# Editing a minibinder against a Bacillus amidase

The binder covered a surface of short strands and adjoining loops on N-acetylmuramoyl-L-alanine amidase from the Bacillus cereus group, where aromatic and aliphatic side chains lay among serines, arginines and lysines.

Target sequence: MDSSIVGKRVVSKVSNLRFYDSPSWQEKDVAGSVDAGLGFTVDAKVTVNGSSQYKVHNSKGKTYYVTTNEAYVYVR

Starting minibinder, 75 residues: SPNYDEPEDPDMQAIIKFLKELKAEAKKNPGQKDAIAAKYKAKFEKLLPGMKEENRKDARELFEAAKAEVLAAPN

All structures and binding outcomes described here were predicted by computation, and none was measured.

The binder's N-terminal loop laid Asn3 and Tyr4 on hydrophobic target side chains and paired Asp5 with target Arg9. Helix 1 contributed Ile16 and Lys23, while helix 3 ran past target Arg76, Tyr74, Lys13 and Ser15. Each mutant was built from, and compared with, the best design up to that point, called the parent.

## D9P

D9P against the parent: predicted binding was worse. Binder Asp9 sat in a loop and had no stable target contact, yet with proline there the binder could not be placed reliably. No lost contact explained this, though proline may have restricted the loop backbone unfavorably.

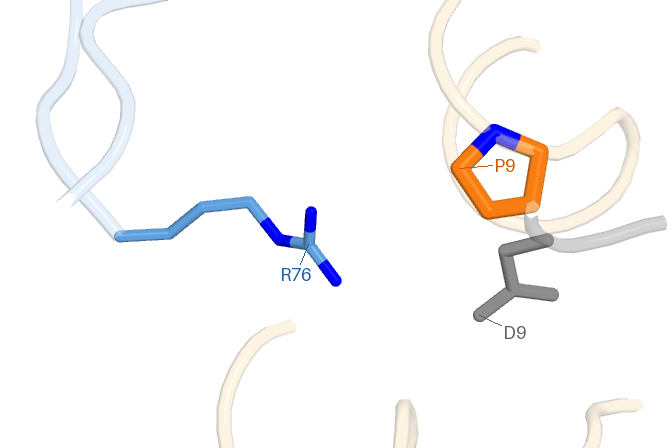
D9P near target Arg76, with the old side chain in gray, the new one in orange and the target in blue. These views use one predicted model apiece and draw its polar contacts as dashes; the text follows the consensus of the predictions, so the two can differ.

## P7F

The P7F mutant was expected to bind more weakly than the parent. Pro7, in the binder's loop, had only grazed target Gly37 and Leu38, and the mutant's position on the target was uncertain. The loop may have needed proline's rigidity or lacked room for a phenyl ring.

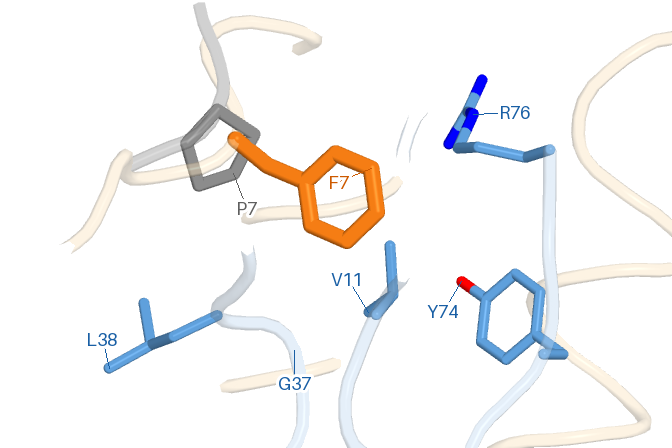
P7F with target Val11, Gly37, Leu38, Tyr74 and Arg76.

## Y4W/K41Q

The binder was changed by Y4W/K41Q, with no net effect on predicted binding. In the loop, Trp4 rested on target Val34, Leu38 and Phe40 just as tyrosine had, and binder Glu6 picked up contact with target Leu38. Position 41, in helix 2, made no lasting target contact as either residue. The hydrophobic patch appeared to accept both aromatic rings, and the parent was kept.

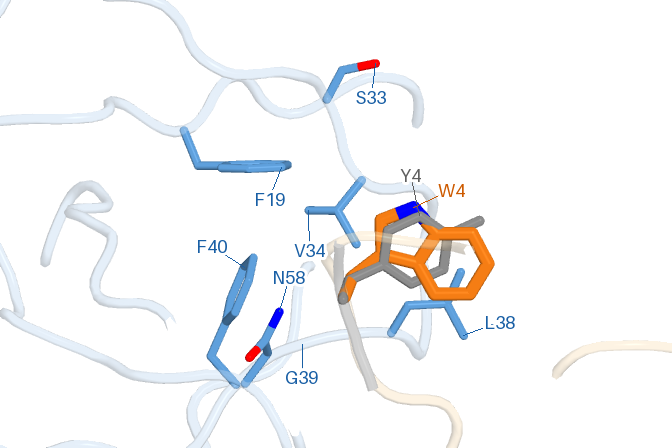
Y4W with target residues including Val34, Leu38 and Phe40.

## D9E/I16V

For D9E/I16V versus the parent, the prediction was worse binding. Binder Asp9 had no regular partner, whereas Ile16 of helix 1 lay against target Gly37. The mutant gave no dependable complex. Valine may have been too short to cover the glycine, but its effect could not be separated from that of the loop edit.

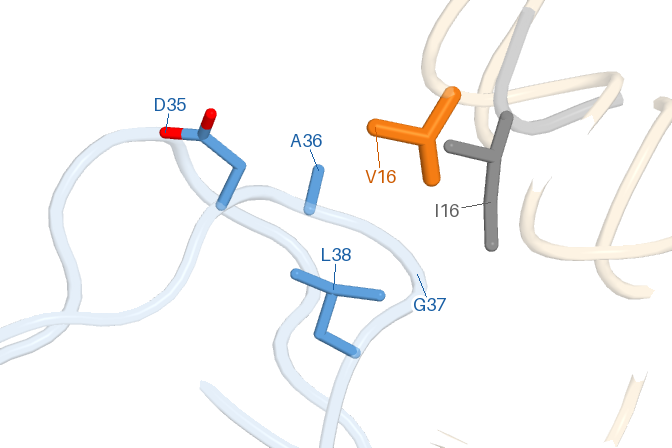
I16V opposite target Asp35, Ala36, Gly37 and Leu38.

## N3P/Y4W

The N3P/Y4W mutant was expected to bind more tightly, and it became the parent. Like the asparagine it replaced, binder Pro3 lay on target Phe19 and Tyr64 and made a backbone hydrogen bond to target Asn58. Trp4 still covered target Val34, Leu38 and Phe40. Nearby, binder Asp5 added a backbone hydrogen bond to target Arg9, and binder Glu6 met target Leu38.

Since Y4W had been neutral alongside K41Q, proline was the likelier contributor, although it was not tested alone. Its ring suits aromatic neighbors and may have stiffened the loop in its bound shape.

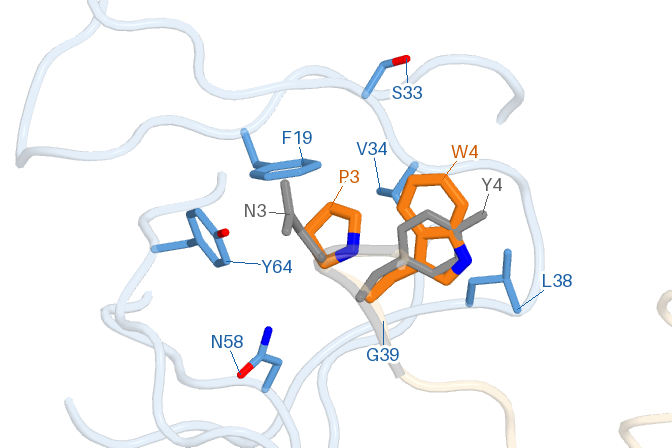
N3P/Y4W with target Phe19, Val34, Leu38, Asn58 and Tyr64.

## E69M

The E69M edit brought a large impairment in predicted binding. Glu69, on binder helix 3, had hydrogen-bonded to both the backbone and the side chain of target Ser15. With methionine, no convincing bound arrangement emerged, probably because a thioether is a poor substitute for a carboxylate as a hydrogen-bond acceptor.

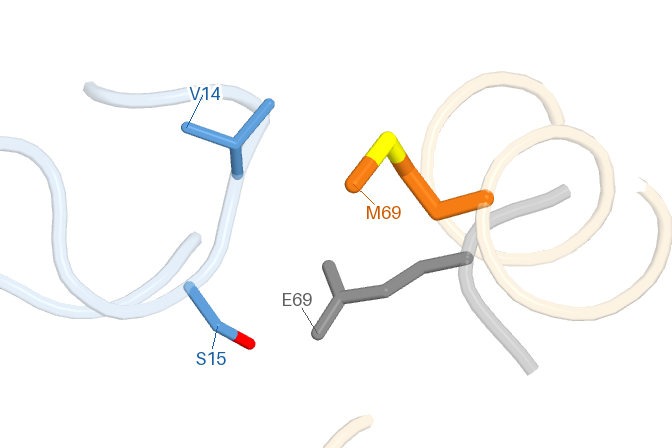
E69M beside target Val14 and Ser15.

## W4K

W4K against the parent: predicted binding was far worse. Binder Trp4 had spread over target Val34, Leu38 and Phe40, and the lysine mutant could not be positioned with confidence. A narrow, charged side chain was presumably ill suited to covering this nonpolar patch.

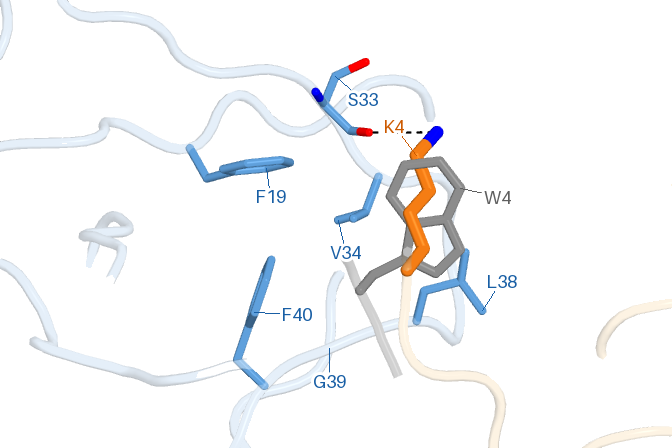
W4K facing target Val34, Leu38 and Phe40.

## D58A

Compared with the parent, D58A was expected to hold the target more weakly. Asp58 on binder helix 3 had leaned on target Tyr74 and formed a salt bridge with target Arg76. Alanine kept only the tyrosine contact, which suggested that the charge pair mattered.

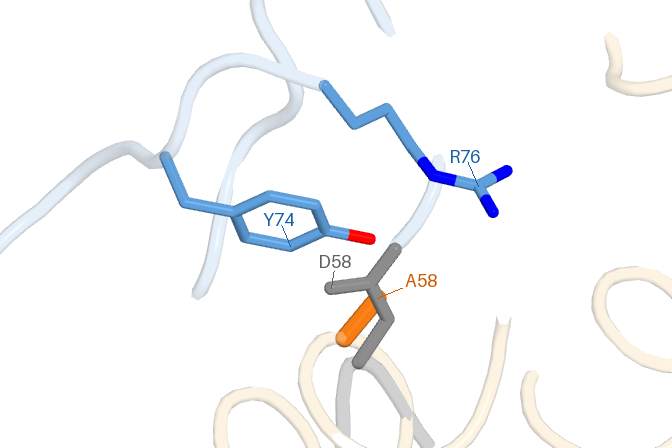
D58A with target Tyr74 and Arg76.

## D58I/E69R

The binder received D58I/E69R, and modelled binding was impaired. Ile58 touched target Val11 and Tyr74 but gave up the salt bridge to Arg76, which paired with binder Asp9 instead. Arg69 lay against target Ser15 without the former hydrogen bonds, and binder Lys23 also lost its bond to that serine. Binder Leu62 traded target Tyr74 for Lys13, and binder Glu6 left target Leu38. The new contacts apparently did not repay the polar losses, though neither edit could be blamed alone.

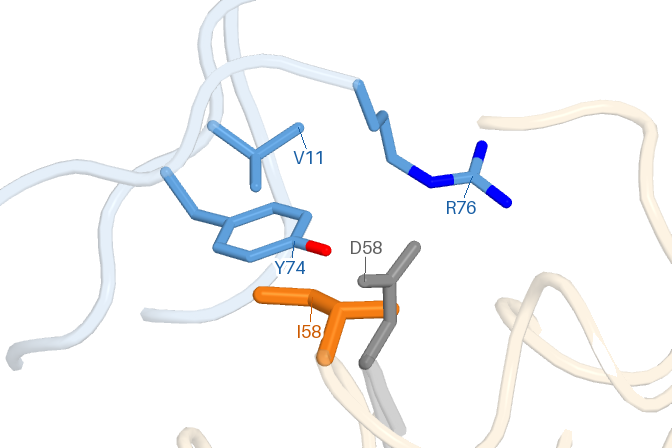
D58I with target Val11, Tyr74 and Arg76.

## W4V/A65Y

W4V/A65Y versus the parent: computed binding was far worse. Binder Trp4 had covered the target's hydrophobic patch, and Ala65 on helix 3 had sat against target Lys13. The mutant had no trustworthy placement. Valine may have covered too little, tyrosine may have crowded the lysine, or both.

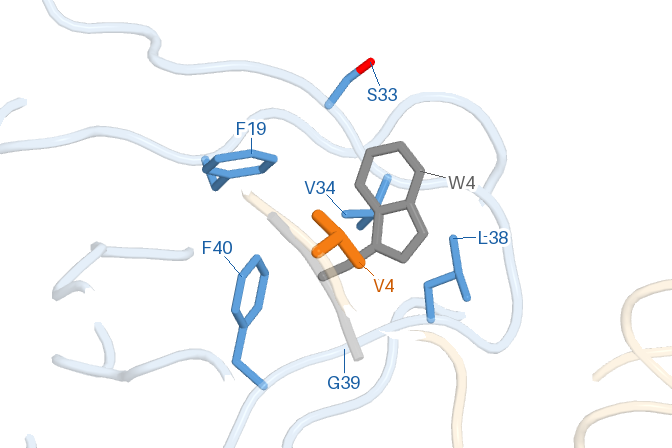
W4V over target Val34, Leu38 and Phe40.

## E61Y

Weaker binding than the parent's was expected of E61Y. Glu61 on binder helix 3 had formed a salt bridge with target Lys13, whereas tyrosine found no persistent partner. Binder Glu6 also slipped off target Leu38. The cost seemed to come from removing a contact and putting nothing in its place.

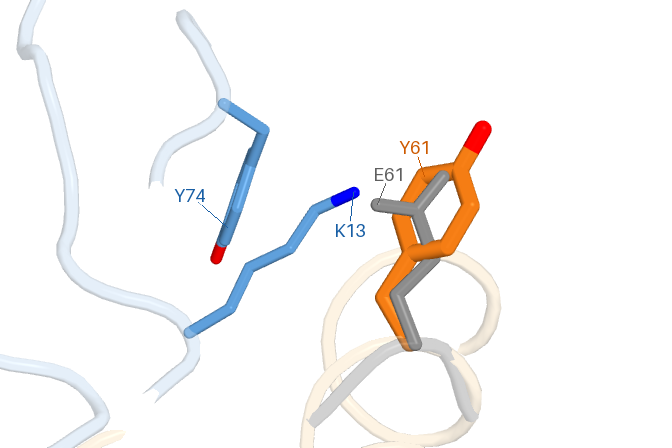
E61Y near target Lys13 and Tyr74.

## I16R

Changing the binder by I16R impaired predicted binding. Arg16 retained isoleucine's contact with target Gly37 and also reached Leu38, which binder Glu6 no longer touched. The longer reach brought no benefit, perhaps because it put a charged group against a largely nonpolar stretch of strand.

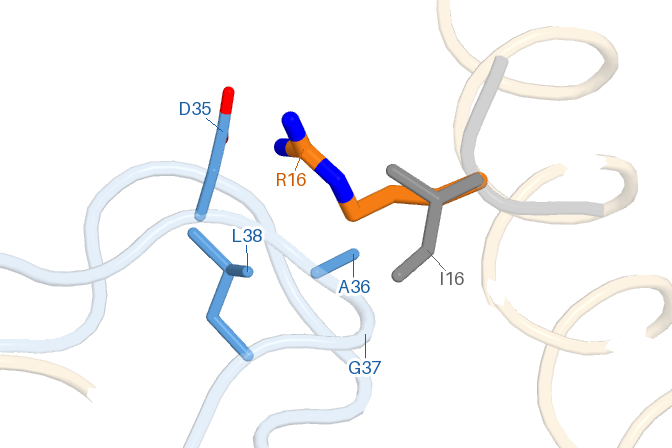
I16R with target Asp35, Ala36, Gly37 and Leu38.

## L62K

L62K against the parent: modelled binding was far worse. Leu62 on binder helix 3 had nestled against target Gly37 and Tyr74, and with lysine the complex became poorly defined. Burying a charge where leucine had met a glycine and an aromatic ring was the likely penalty.

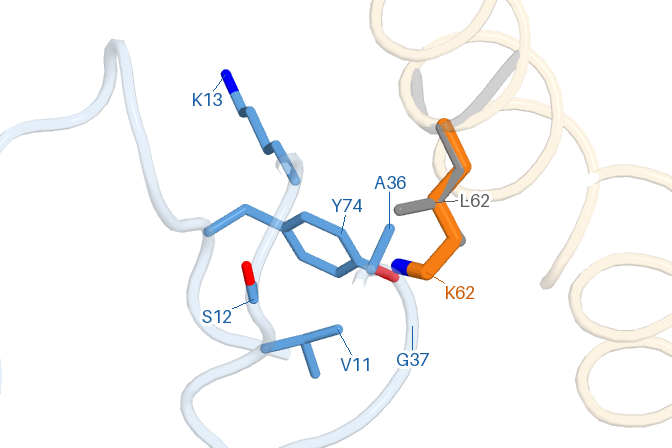
L62K, overlaid on the parent's pose, with target Lys13, Ala36, Gly37 and Tyr74.

## E69Q

The E69Q mutant was expected to bind less tightly than the parent. Binder Gln69 hydrogen-bonded to the backbone of target Lys13 and touched Val14, abandoning glutamate's bonds to target Ser15. Because the two side chains are similar in size, this pointed to a preference for the carboxylate, whose oxygens can both accept hydrogen bonds.

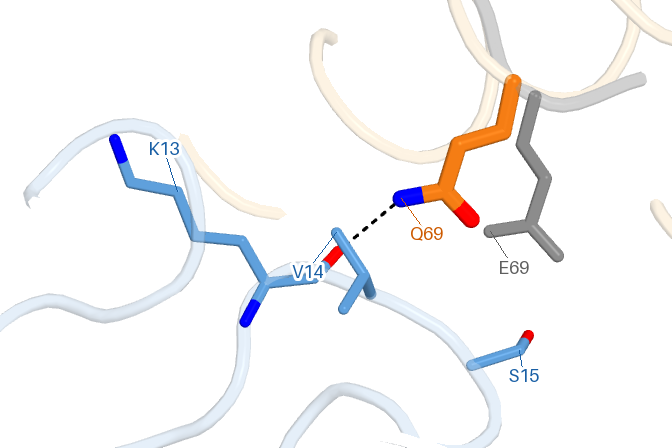
E69Q alongside target Lys13, Val14 and Ser15.

## D5A

The binder was edited to D5A, and predicted binding fell sharply. In the loop, Asp5 had formed a salt bridge with target Arg9, rested on Asn58 and Ser59, and hydrogen-bonded to that serine's side chain and backbone. Its own backbone had bonded to target Arg9 and Gly39. The alanine mutant found no reliable seat, consistent with the carboxylate anchoring the loop.

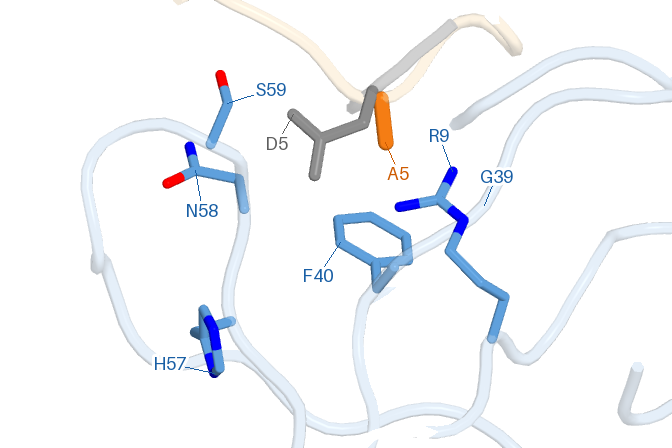
D5A among target Arg9, Gly39, Asn58 and Ser59.

## E61I

E61I against the parent: predicted binding was far better, and this mutant became the parent. Binder position 61 exchanged its salt bridge with target Lys13 for packing against both Lys13 and Tyr74. Binder Asp58 gained a hydrogen bond to target Tyr74, while binder Asp5 lost its backbone bond to target Arg9 and binder Glu6 left target Leu38.

The lysine's aliphatic stem and the tyrosine ring probably offered a nonpolar site worth more than the charge pair. Given the E61Y result, the fit seemed to depend on isoleucine's compact, branched shape.

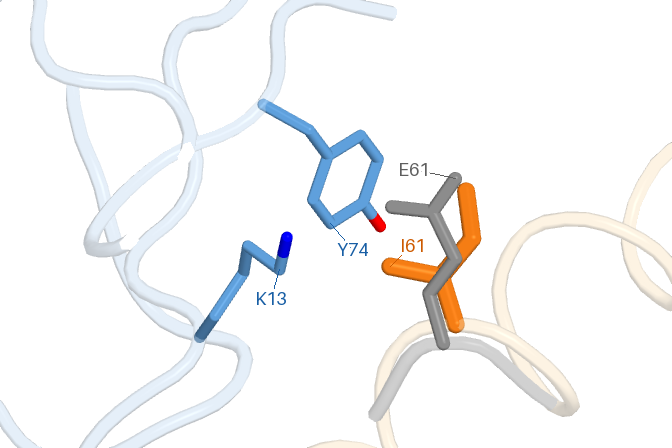
E61I with target Lys13 and Tyr74.

## E69R

Relative to the new parent, E69R was expected to bind more weakly. Binder Arg69 lay against target Val14 and made none of glutamate's hydrogen bonds to Ser15. Arginine is a hydrogen-bond donor, and this target loop appeared to call for an acceptor at that position.

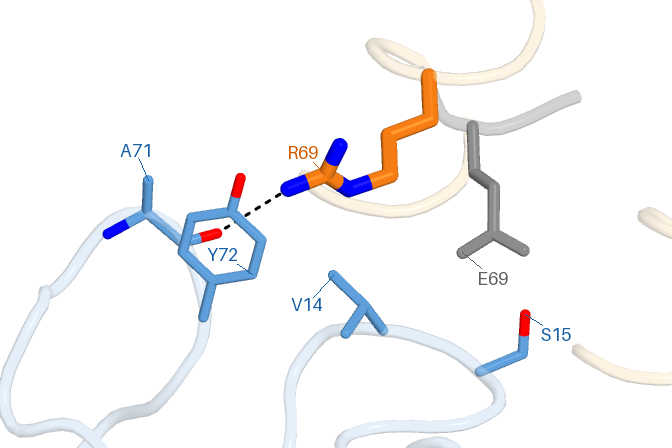
E69R with target Val14, Ser15, Ala71 and Tyr72.

## A65G

The A65G edit was followed by a drop in predicted binding. Binder Ala65 had pressed on target Lys13, which glycine scarcely reached, while binder Asp5 gained packing against target Arg9. Removing the methyl group probably left a gap, and glycine may also have loosened helix 3.

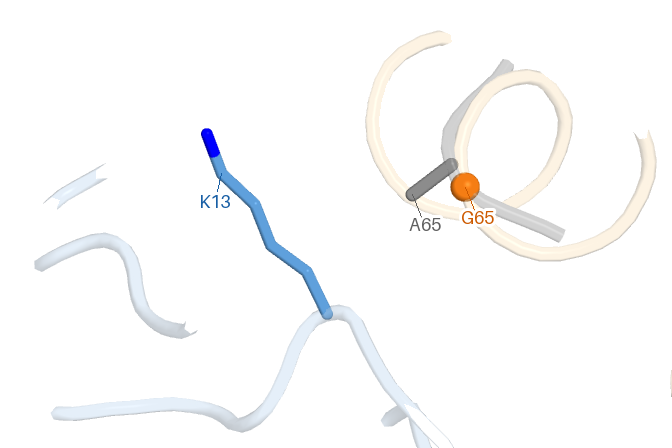
A65G next to target Lys13.

## The resulting design

The best design overall carried N3P/Y4W/E61I. It was predicted to bind far better than the starting minibinder, and its interface was modelled with confidence.

Final sequence: SPPWDEPEDPDMQAIIKFLKELKAEAKKNPGQKDAIAAKYKAKFEKLLPGMKEENRKDARILFEAAKAEVLAAPN

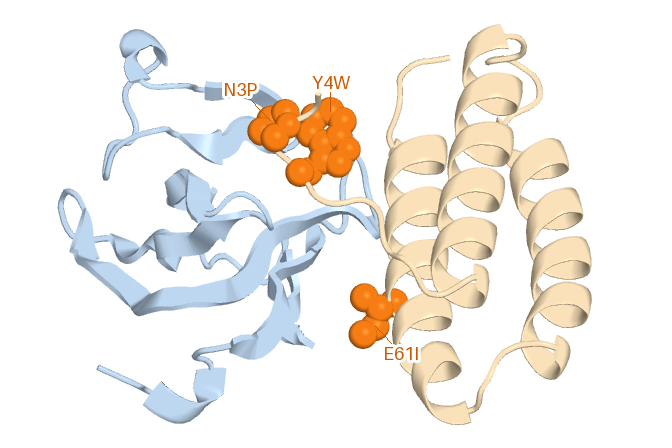
The whole final complex, with the target in pale blue, the binder in pale orange and the N3P/Y4W/E61I side chains as orange spheres.

## What this target wanted from a binder

In the binder's N-terminal loop, the predictions favored a large aromatic residue at position 4, over target Val34, Leu38 and Phe40, and aspartate at 5, engaging target Arg9 and Ser59. Proline at 3, against target Phe19 and Tyr64, was favored in combination with Trp4.

Along helix 3, they favored a nonpolar center with acidic flanks. Binder Ile61, Leu62 and Ala65 together covered target Lys13, Gly37 and Tyr74, with Ile16 of helix 1 also resting on the glycine. On either side, binder Asp58 paired with target Arg76 and binder Glu69 hydrogen-bonded to target Ser15.

The predictions argued against positive charge at binder positions 4, 16 and 62, loss of the carboxylates at 5, 58 and 69, tyrosine at 61 and glycine at 65. P7F and D9P were also disfavored, although those loop positions had little contact with the target. The one salt bridge that appeared worth trading was at position 61, where a compact hydrophobic side chain could lie against both target Lys13 and Tyr74.